Biochemist: The target is a Tlde1 domain-containing protein from Desulfovibrionales.

Target sequence: MPWHYNQRSGKIVGPGGEDYQGYSGRGVHKNEPRSEAIVDSGPIPRGTWRINPDHYDSATLGPFVLKLSPVGHSAHGRTHFRIHGDKAGALGTASKGCIVLSREVRKAIVRSGETTLEVR

Starting minibinder: RREFDLRKNSDPDALIEFLLEEVEEELPGGSREERRRRIRSWLETQEAELGPDLPDNLRQAFEEAIARL

Predicted structure:
Amino acid sequence: MPWHYNQRSGKIVGPGGEDYQGYSGRGVHKNEPRSEAIVDSGPIPRGTWRINPDHYDSATLGPFVLKLSPVGHSAHGRTHFRIHGDKAGALGTASKGCIVLSREVRKAIVRSGETTLEVR
Amino acid sequence: RREFDLRKNSDPDALIEFLLEEVEEELPGGSREERRRRIRSWLETQEAELGPDLPDNLRQAFEEAIARL
Repeated sequence: MPWHYNQRSGKIVGPGGEDYQGYSGRGVHKNEPRSEAIVDSGPIPRGTWRINPDHYDSATLGPFVLKLSPVGHSAHGRTHFRIHGDKAGALGTASKGCIVLSREVRKAIVRSGETTLEVR
Repeated sequence: RREFDLRKNSDPDALIEFLLEEVEEELPGGSREERRRRIRSWLETQEAELGPDLPDNLRQAFEEAIARL
């Protein structure tokens, strides 16, 4: 059962029905579905995505970052989508289109073994 | 954009070079103080996530990059 992320609410729901709060996108385009094609500002585009469970520790995005790959779509040509943590000194401003979720939720994603993410 | 994966590369000189190049790219024409604050914010993200588990050599590399600006 895939993870489900809603663009407008920022809510992600896990395979067991647990839900968590995140966000995607920047400024006036944050969590705005009409902006999904706007490079470096709109939320992660709707569609099916693969979550790469092989996490990495980014010097600029922080630890435990998950890569995302589109499945069956081109994401409007936008690239380099990730799930990563928030910006400590400026919460709510860490995304140009990546999904921002707490470290505990990112770990829960990997522990679930589910690599399919549906964005709606 | 460019990524530096701390799990794959622990060379402090490579990390310092990456931080200096990346902050210049993110803040073209930015003041020295703005660039220092940006690198400090990346370190703060590591500190917030790792707390006492933040390796000293990692902290030192960020601080050295800031000192070079």

Every structure and binding effect here is predicted, not measured.

In the model, does mutating the binder's Glu49 to Pro tighten or loosen the complex?

Structural biologist: It loosens the modelled complex greatly. Glu49, in helix 2, touches target Pro63, hydrogen-bonds through its backbone to Arg103 and forms a salt bridge with Arg106. With proline, no reliable binding arrangement emerges, probably because it removes the charge and distorts the helix.

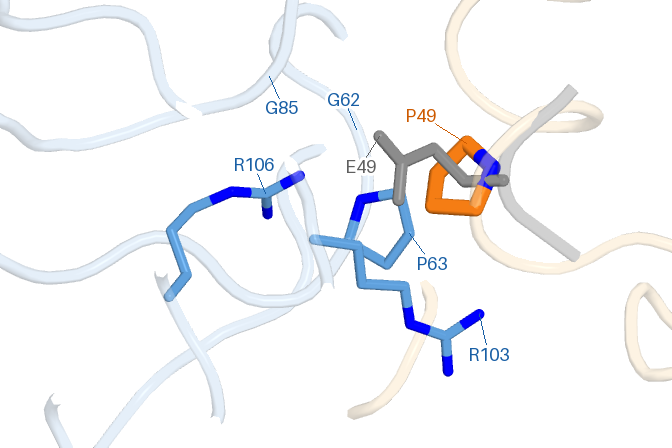
Glu49 to Pro is overlaid on the parent's pose, old side chain gray and new orange, with target residues including Pro63, Arg103 and Arg106 in blue. These views use one predicted model apiece and draw its polar contacts as dashes; the text counts only contacts that most of the models share.

Biochemist: How does Arg7 to Glu alter the interaction?

Structural biologist: The predicted interaction is diminished. Arg7, in the binder's opening loop, hydrogen-bonds to target His55 and lies against Tyr56 and Asp57. Glutamate retains only the Asp57 contact, where like charges probably repel.

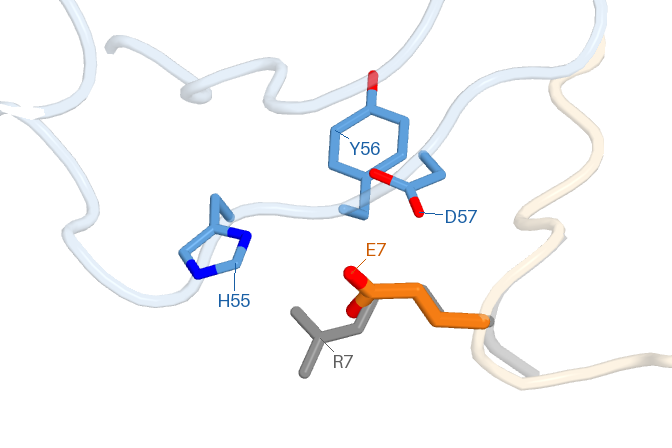
Arg7 to Glu is shown with target His55, Tyr56 and Asp57.

Biochemist: Which binds more tightly, the parent sequence or a design with Phe4 to Tyr, Glu44 to Asn and Phe62 to Gln?

Structural biologist: The parent, by a wide predicted margin. Its loop residue Phe4 rests on target Ala59, their backbones hydrogen-bonded. Glu44 in helix 2 grazes target Ala88, and Phe62 in helix 3 grazes Ala59. The variant's placement is uncertain, and no single mutation can be blamed.

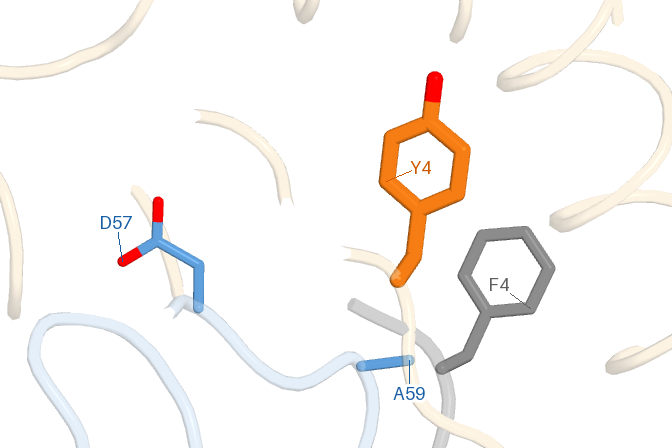
Phe4 to Tyr is shown with target Asp57 and Ala59.

Biochemist: Do Leu6 to Asn, Leu15 to Tyr and Phe18 to Leu together tighten or loosen the complex?

Structural biologist: They loosen it sharply in the model, leaving no dependable fit. Loop residue Leu6 pairs backbones with target Asp57 and touches Ala59. From helix 1, Phe18 covers target Ala59 and Thr60, while Leu15 brushes Ala59. The combination may disrupt this nonpolar cluster.

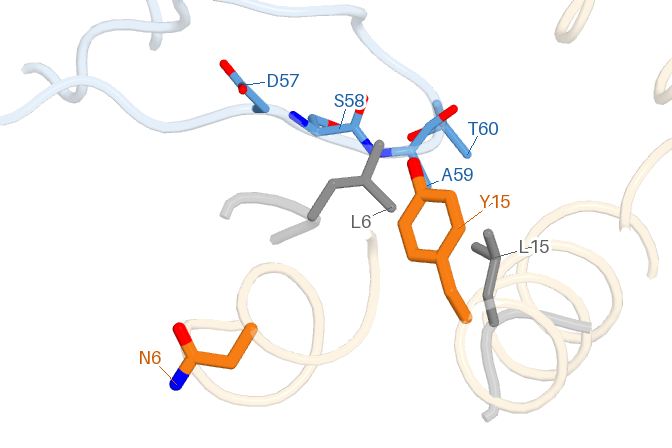
Leu6 to Asn and Leu15 to Tyr are overlaid on the parent's pose beside target Asp57 through Thr60.

Biochemist: What does Gln46 to Lys do to the interaction?

Structural biologist: It greatly diminishes the predicted interaction. Gln46, in helix 2, hydrogen-bonds to the backbone of target Ser58 and Ala59. The lysine design finds no convincing position, perhaps because a charge is costly to bury there.

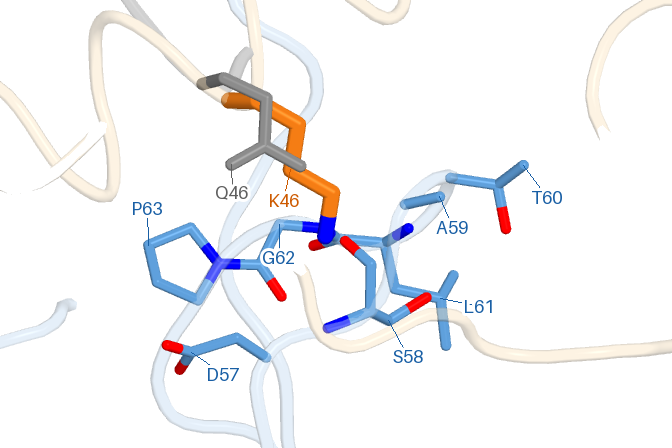
Gln46 to Lys is overlaid on the parent's pose beside target Asp57 through Pro63.

Biochemist: Compare Leu15 to Ile with the parent sequence: which binds more tightly?

Structural biologist: The parent is predicted to, by far, and the variant cannot be placed reliably. Leu15 only skims target Ala59, so contacts don't explain this. Isoleucine's branching near the backbone might disturb helix 1.

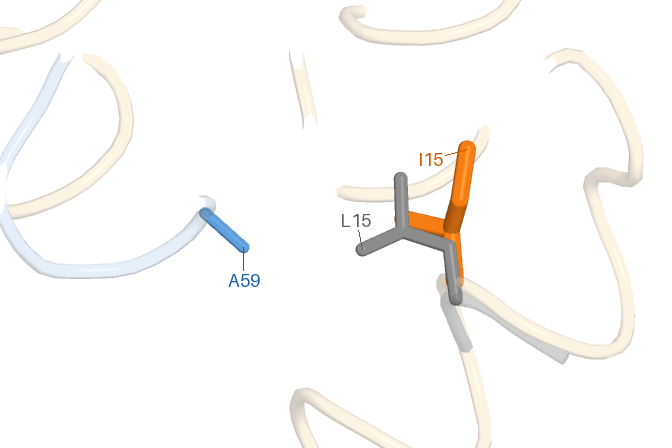
Leu15 to Ile is overlaid on the parent's pose near target Ala59.

Biochemist: Does Gln46 to Phe tighten or loosen the complex?

Structural biologist: It tightens the modelled complex and is carried forward. Glutamine's hydrogen bonds go, as does one from binder Asp5 to target Asp57, but the ring settles against target Ser58, Ala59, Gly62 and Pro63. These small residues apparently offer a surface suited to a flat, nonpolar group.

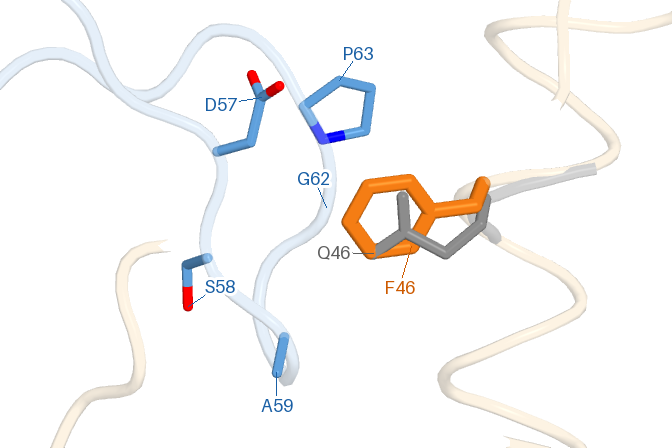
Gln46 to Phe is shown with target Ser58, Ala59, Gly62 and Pro63.

Biochemist: In this new parent sequence, how does Leu6 to Tyr alter the interaction?

Structural biologist: The computed interaction is much diminished. The backbone hydrogen bond with target Asp57 survives, but leucine's packing against Asp57 and Ala59 disappears. Tyrosine may be too bulky for that spot.

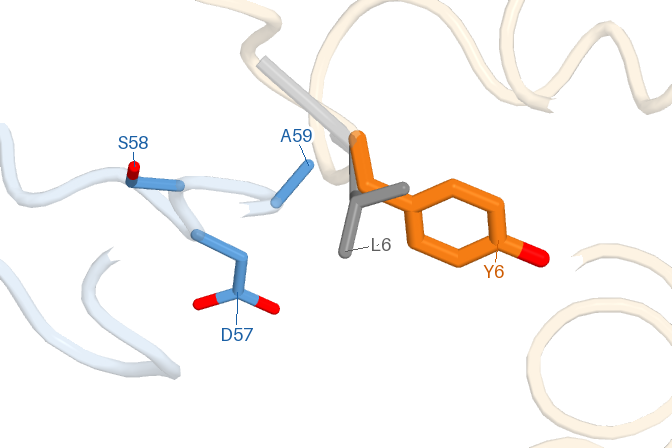
Leu6 to Tyr is shown with target Asp57, Ser58 and Ala59.

Biochemist: Which holds the target more tightly, Arg7 to Phe or the parent sequence?

Structural biologist: The prediction strongly favors the parent. The ring touches target Asp57 but gives up the His55 hydrogen bonds and Tyr56 contact. Binder Asp5 and Arg38 also approach like charges, target Asp57 and Lys87 respectively. Arginine's positive, hydrogen-bonding tip seems better suited here.

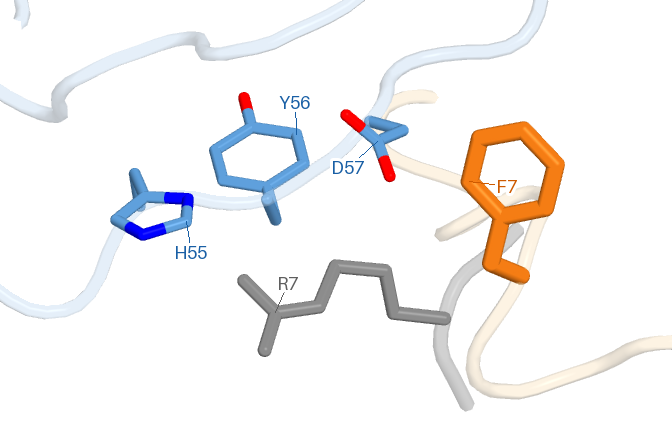
Arg7 to Phe is shown with target His55, Tyr56 and Asp57.

Biochemist: Do Phe4 to Gln, Glu44 to Arg and Glu49 to Asn tighten or loosen the complex?

Structural biologist: Together they loosen the predicted complex severely, leaving its geometry unsettled. Glu44 scarcely reaches the target, so losing Phe4's ring near target Ala59 or Glu49's bridge to target Arg106 seems likelier to matter, though the effects aren't separable.

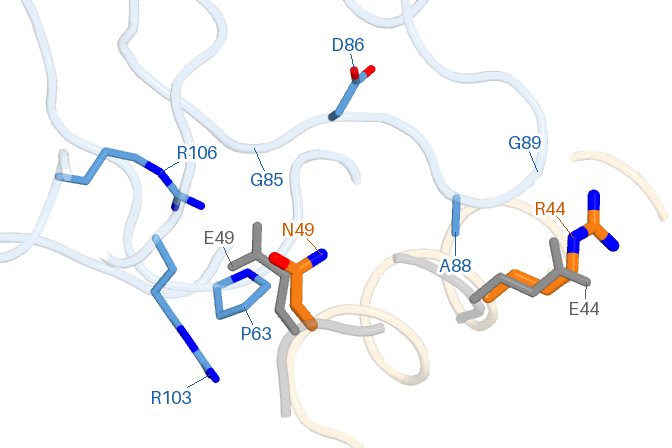
Glu49 to Asn and Glu44 to Arg are shown with target Ala88, Gly89, Arg103 and Arg106.

Biochemist: How does Glu49 to Tyr change the interaction?

Structural biologist: It is greatly diminished in the model. Tyrosine lies against target Pro63 and Arg103, but the Arg106 salt bridge and Arg103 hydrogen bond vanish. Packing apparently cannot replace charge pairing.

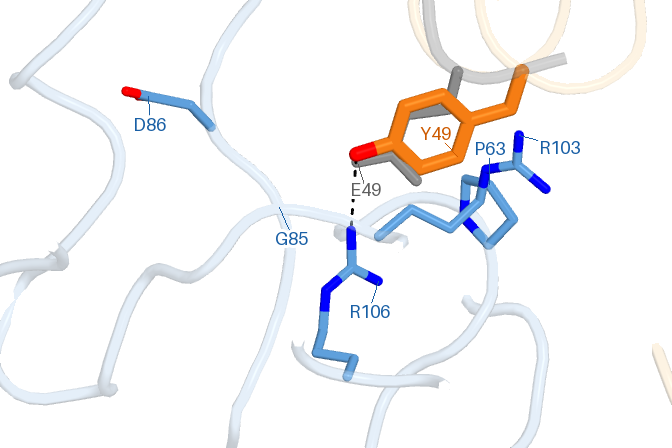
Glu49 to Tyr is shown with target Pro63, Arg103 and Arg106.

Biochemist: Between Glu49 to Met and the parent sequence, which binds more tightly?

Structural biologist: The parent, by a large computed margin. Methionine suits helices but cannot pair with target Arg106, and this design has no trustworthy placement. That again suggests the negative charge matters.

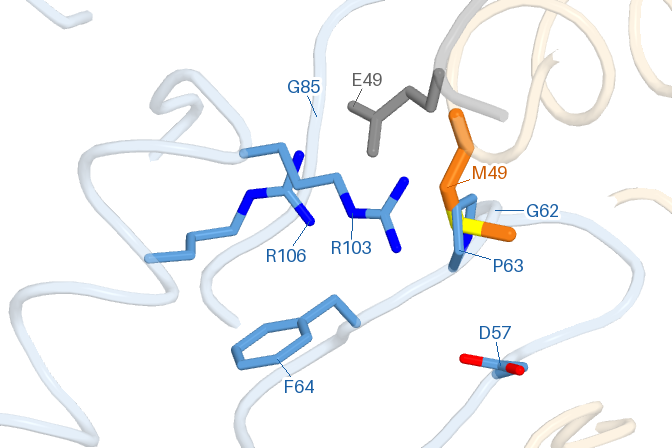
Glu49 to Met is overlaid on the parent's pose near target Pro63, Arg103 and Arg106.

Biochemist: Does Leu15 to Trp tighten or loosen the complex?

Structural biologist: It loosens the modelled complex drastically, with no clear binding mode. Leucine's glancing contact with target Ala59 explains little; its shape may instead support the binder's fold.

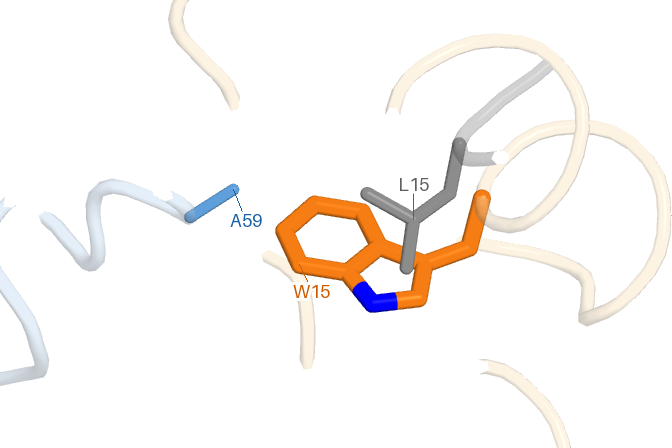
Leu15 to Trp is shown with target Ala59.

Biochemist: How do Phe18 to Thr, Thr45 to Leu and Phe62 to Leu alter the interaction?

Structural biologist: The predicted interaction is far weaker, and the binder's position is uncertain. Both rings lie against target Ala59 in the parent, while Thr45, in helix 2, borders target Asp86 and Lys87. Lost aromatic packing or leucine beside charged groups could each contribute.

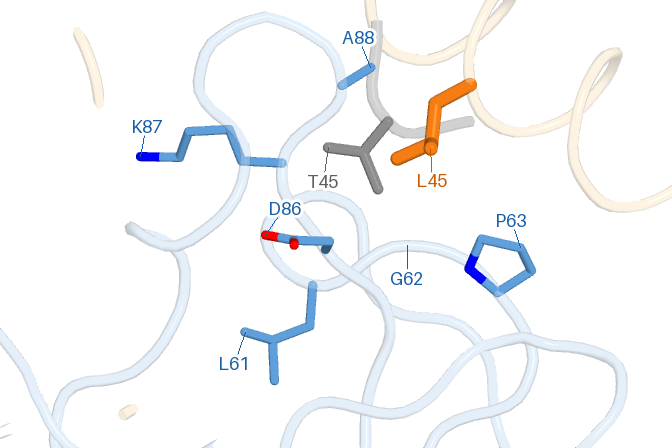
Thr45 to Leu is shown with target Leu61, Asp86, Lys87 and Ala88.

Biochemist: Which binds more tightly, Asp5 to Glu or the parent sequence?

Structural biologist: The Glu5 design is predicted to, and becomes the parent sequence. This loop residue still touches target Tyr56 and, presumably through its extra length, gains a salt bridge with target Lys67. The improvement comes despite binder Arg7 losing its contacts with target His55 and Tyr56.

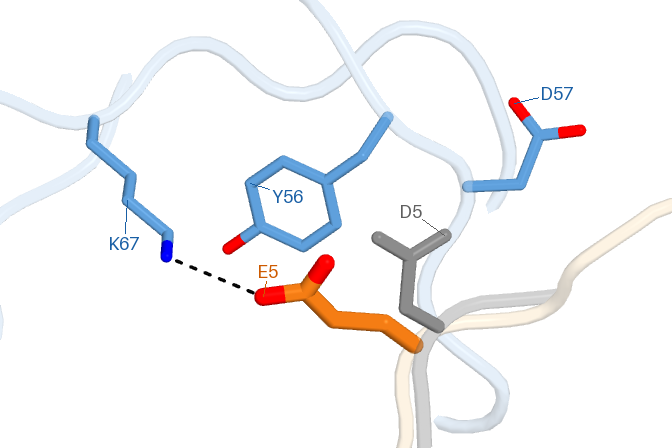
Asp5 to Glu is shown with target Tyr56, Asp57 and Lys67.

Biochemist: Does Phe18 to Met tighten or loosen the complex?

Structural biologist: It loosens the computed complex. Phenylalanine covers target Ala59 and Thr60, whereas methionine makes no lasting contact, perhaps being too narrow and flexible. Binder Arg1 also loses its salt bridge with target Asp40.

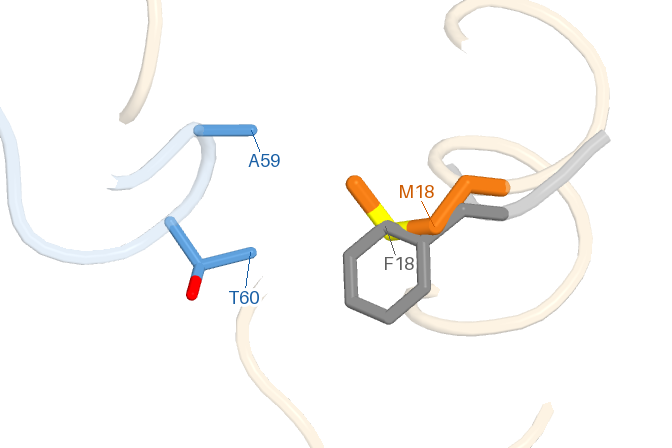
Phe18 to Met is shown with target Ala59 and Thr60.

Biochemist: What do Phe4 to Gln, Glu5 to Asp and Phe18 to Leu do to the interaction?

Structural biologist: They diminish it in the prediction. Gln4 loses the backbone pairing and packing with target Ala59, and Leu18 makes no stable contact. Asp5 trades the bridge to target Lys67 for a hydrogen bond to Asp57's backbone, close to that residue's negative charge. Any of these could contribute.

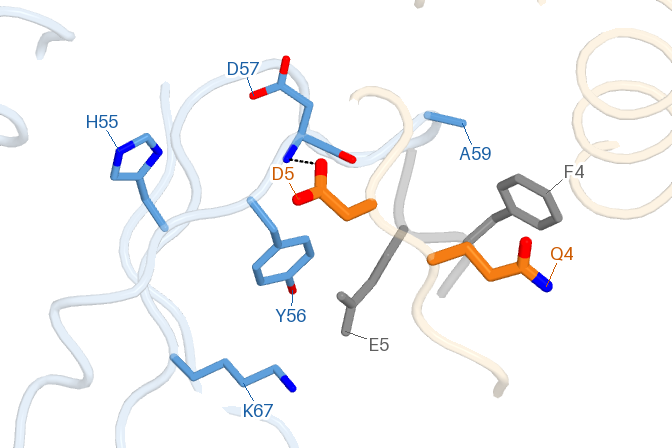
Glu5 to Asp and Phe4 to Gln are shown with target Tyr56, Asp57, Ala59 and Lys67.

Biochemist: Compare Leu6 to Lys with the parent sequence: which binds more tightly?

Structural biologist: The parent is expected to bind far more tightly. Lysine merely brushes target Asp57, losing the backbone pairing and Ala59 contact. As with tyrosine, leucine's compact nonpolar shape seems hard to replace, even with a complementary charge.

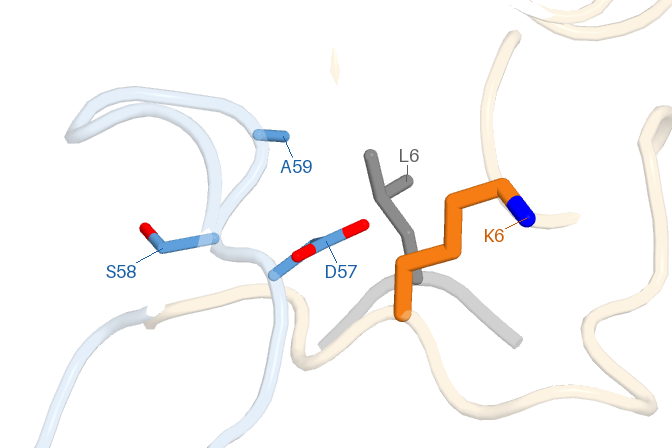
Leu6 to Lys is shown with target Asp57, Ser58 and Ala59.

Biochemist: Do Glu5 to Asp, Thr45 to Asp and Phe62 to Tyr tighten or loosen the complex?

Structural biologist: They tighten the modelled complex, and all are kept. Where threonine hardly touches, Asp45 forms a salt bridge with target Lys87 and hydrogen-bonds to Ala88's backbone. Tyr62 replaces packing against target Ala59 with a hydrogen bond to its backbone. Asp5 gives up target Lys67, while binder Arg7 regains target His55 and Tyr56. The gains plausibly outweigh that loss, but no mutation can be credited alone.

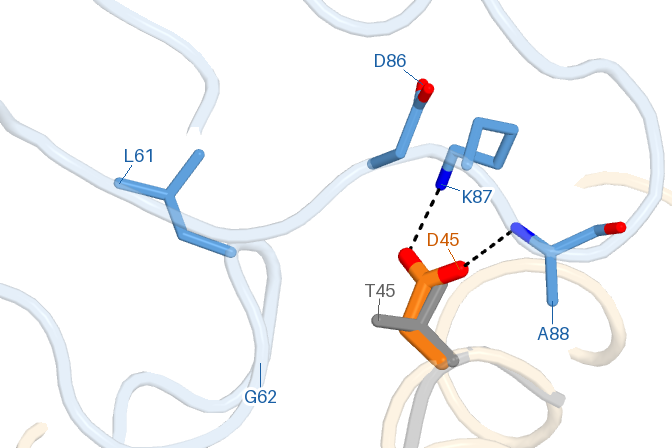
Thr45 to Asp is shown with target Asp86, Lys87 and Ala88.

Biochemist: Which design is best overall?

Structural biologist: That one, predicted to bind far better than the start. It carries Thr45 to Asp, Gln46 to Phe and Phe62 to Tyr, with position 5 back at aspartate.

Final sequence: RREFDLRKNSDPDALIEFLLEEVEEELPGGSREERRRRIRSWLEDFEAELGPDLPDNLRQAYEEAIARL

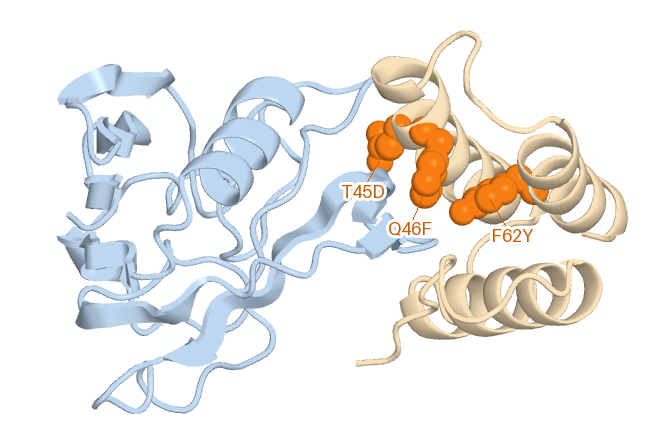
The final complex shows the target in pale blue and the binder in pale orange, with side chains that differ from the start as orange spheres.

Biochemist: What does this target want from a binder?

Structural biologist: The predictions favor close packing along target Tyr56 through Pro63. Binder Phe4 and Leu6 pair backbones with that stretch, while Phe18, Trp42, Phe46 and Leu50 supply aromatic or nonpolar surface, and Tyr62 adds a hydrogen bond.

Around it, they favor complementary charges: binder Glu49 against target Arg103 and Arg106, binder Asp45 against Lys87, and binder Arg7 beside Asp54 and His55. Binder Arg1 and Glu3 pair with target Asp40 and Arg82, though, like Trp42 and Leu50, they are never varied. Either acidic residue can serve at position 5, depending on the accompanying mutations.

They disfavor neutralizing binder Glu49, putting lysine at 46, exchanging Arg7 for glutamate or phenylalanine, removing the ring at 18, and replacing Leu6 or Leu15, even though Leu15 hardly meets the target.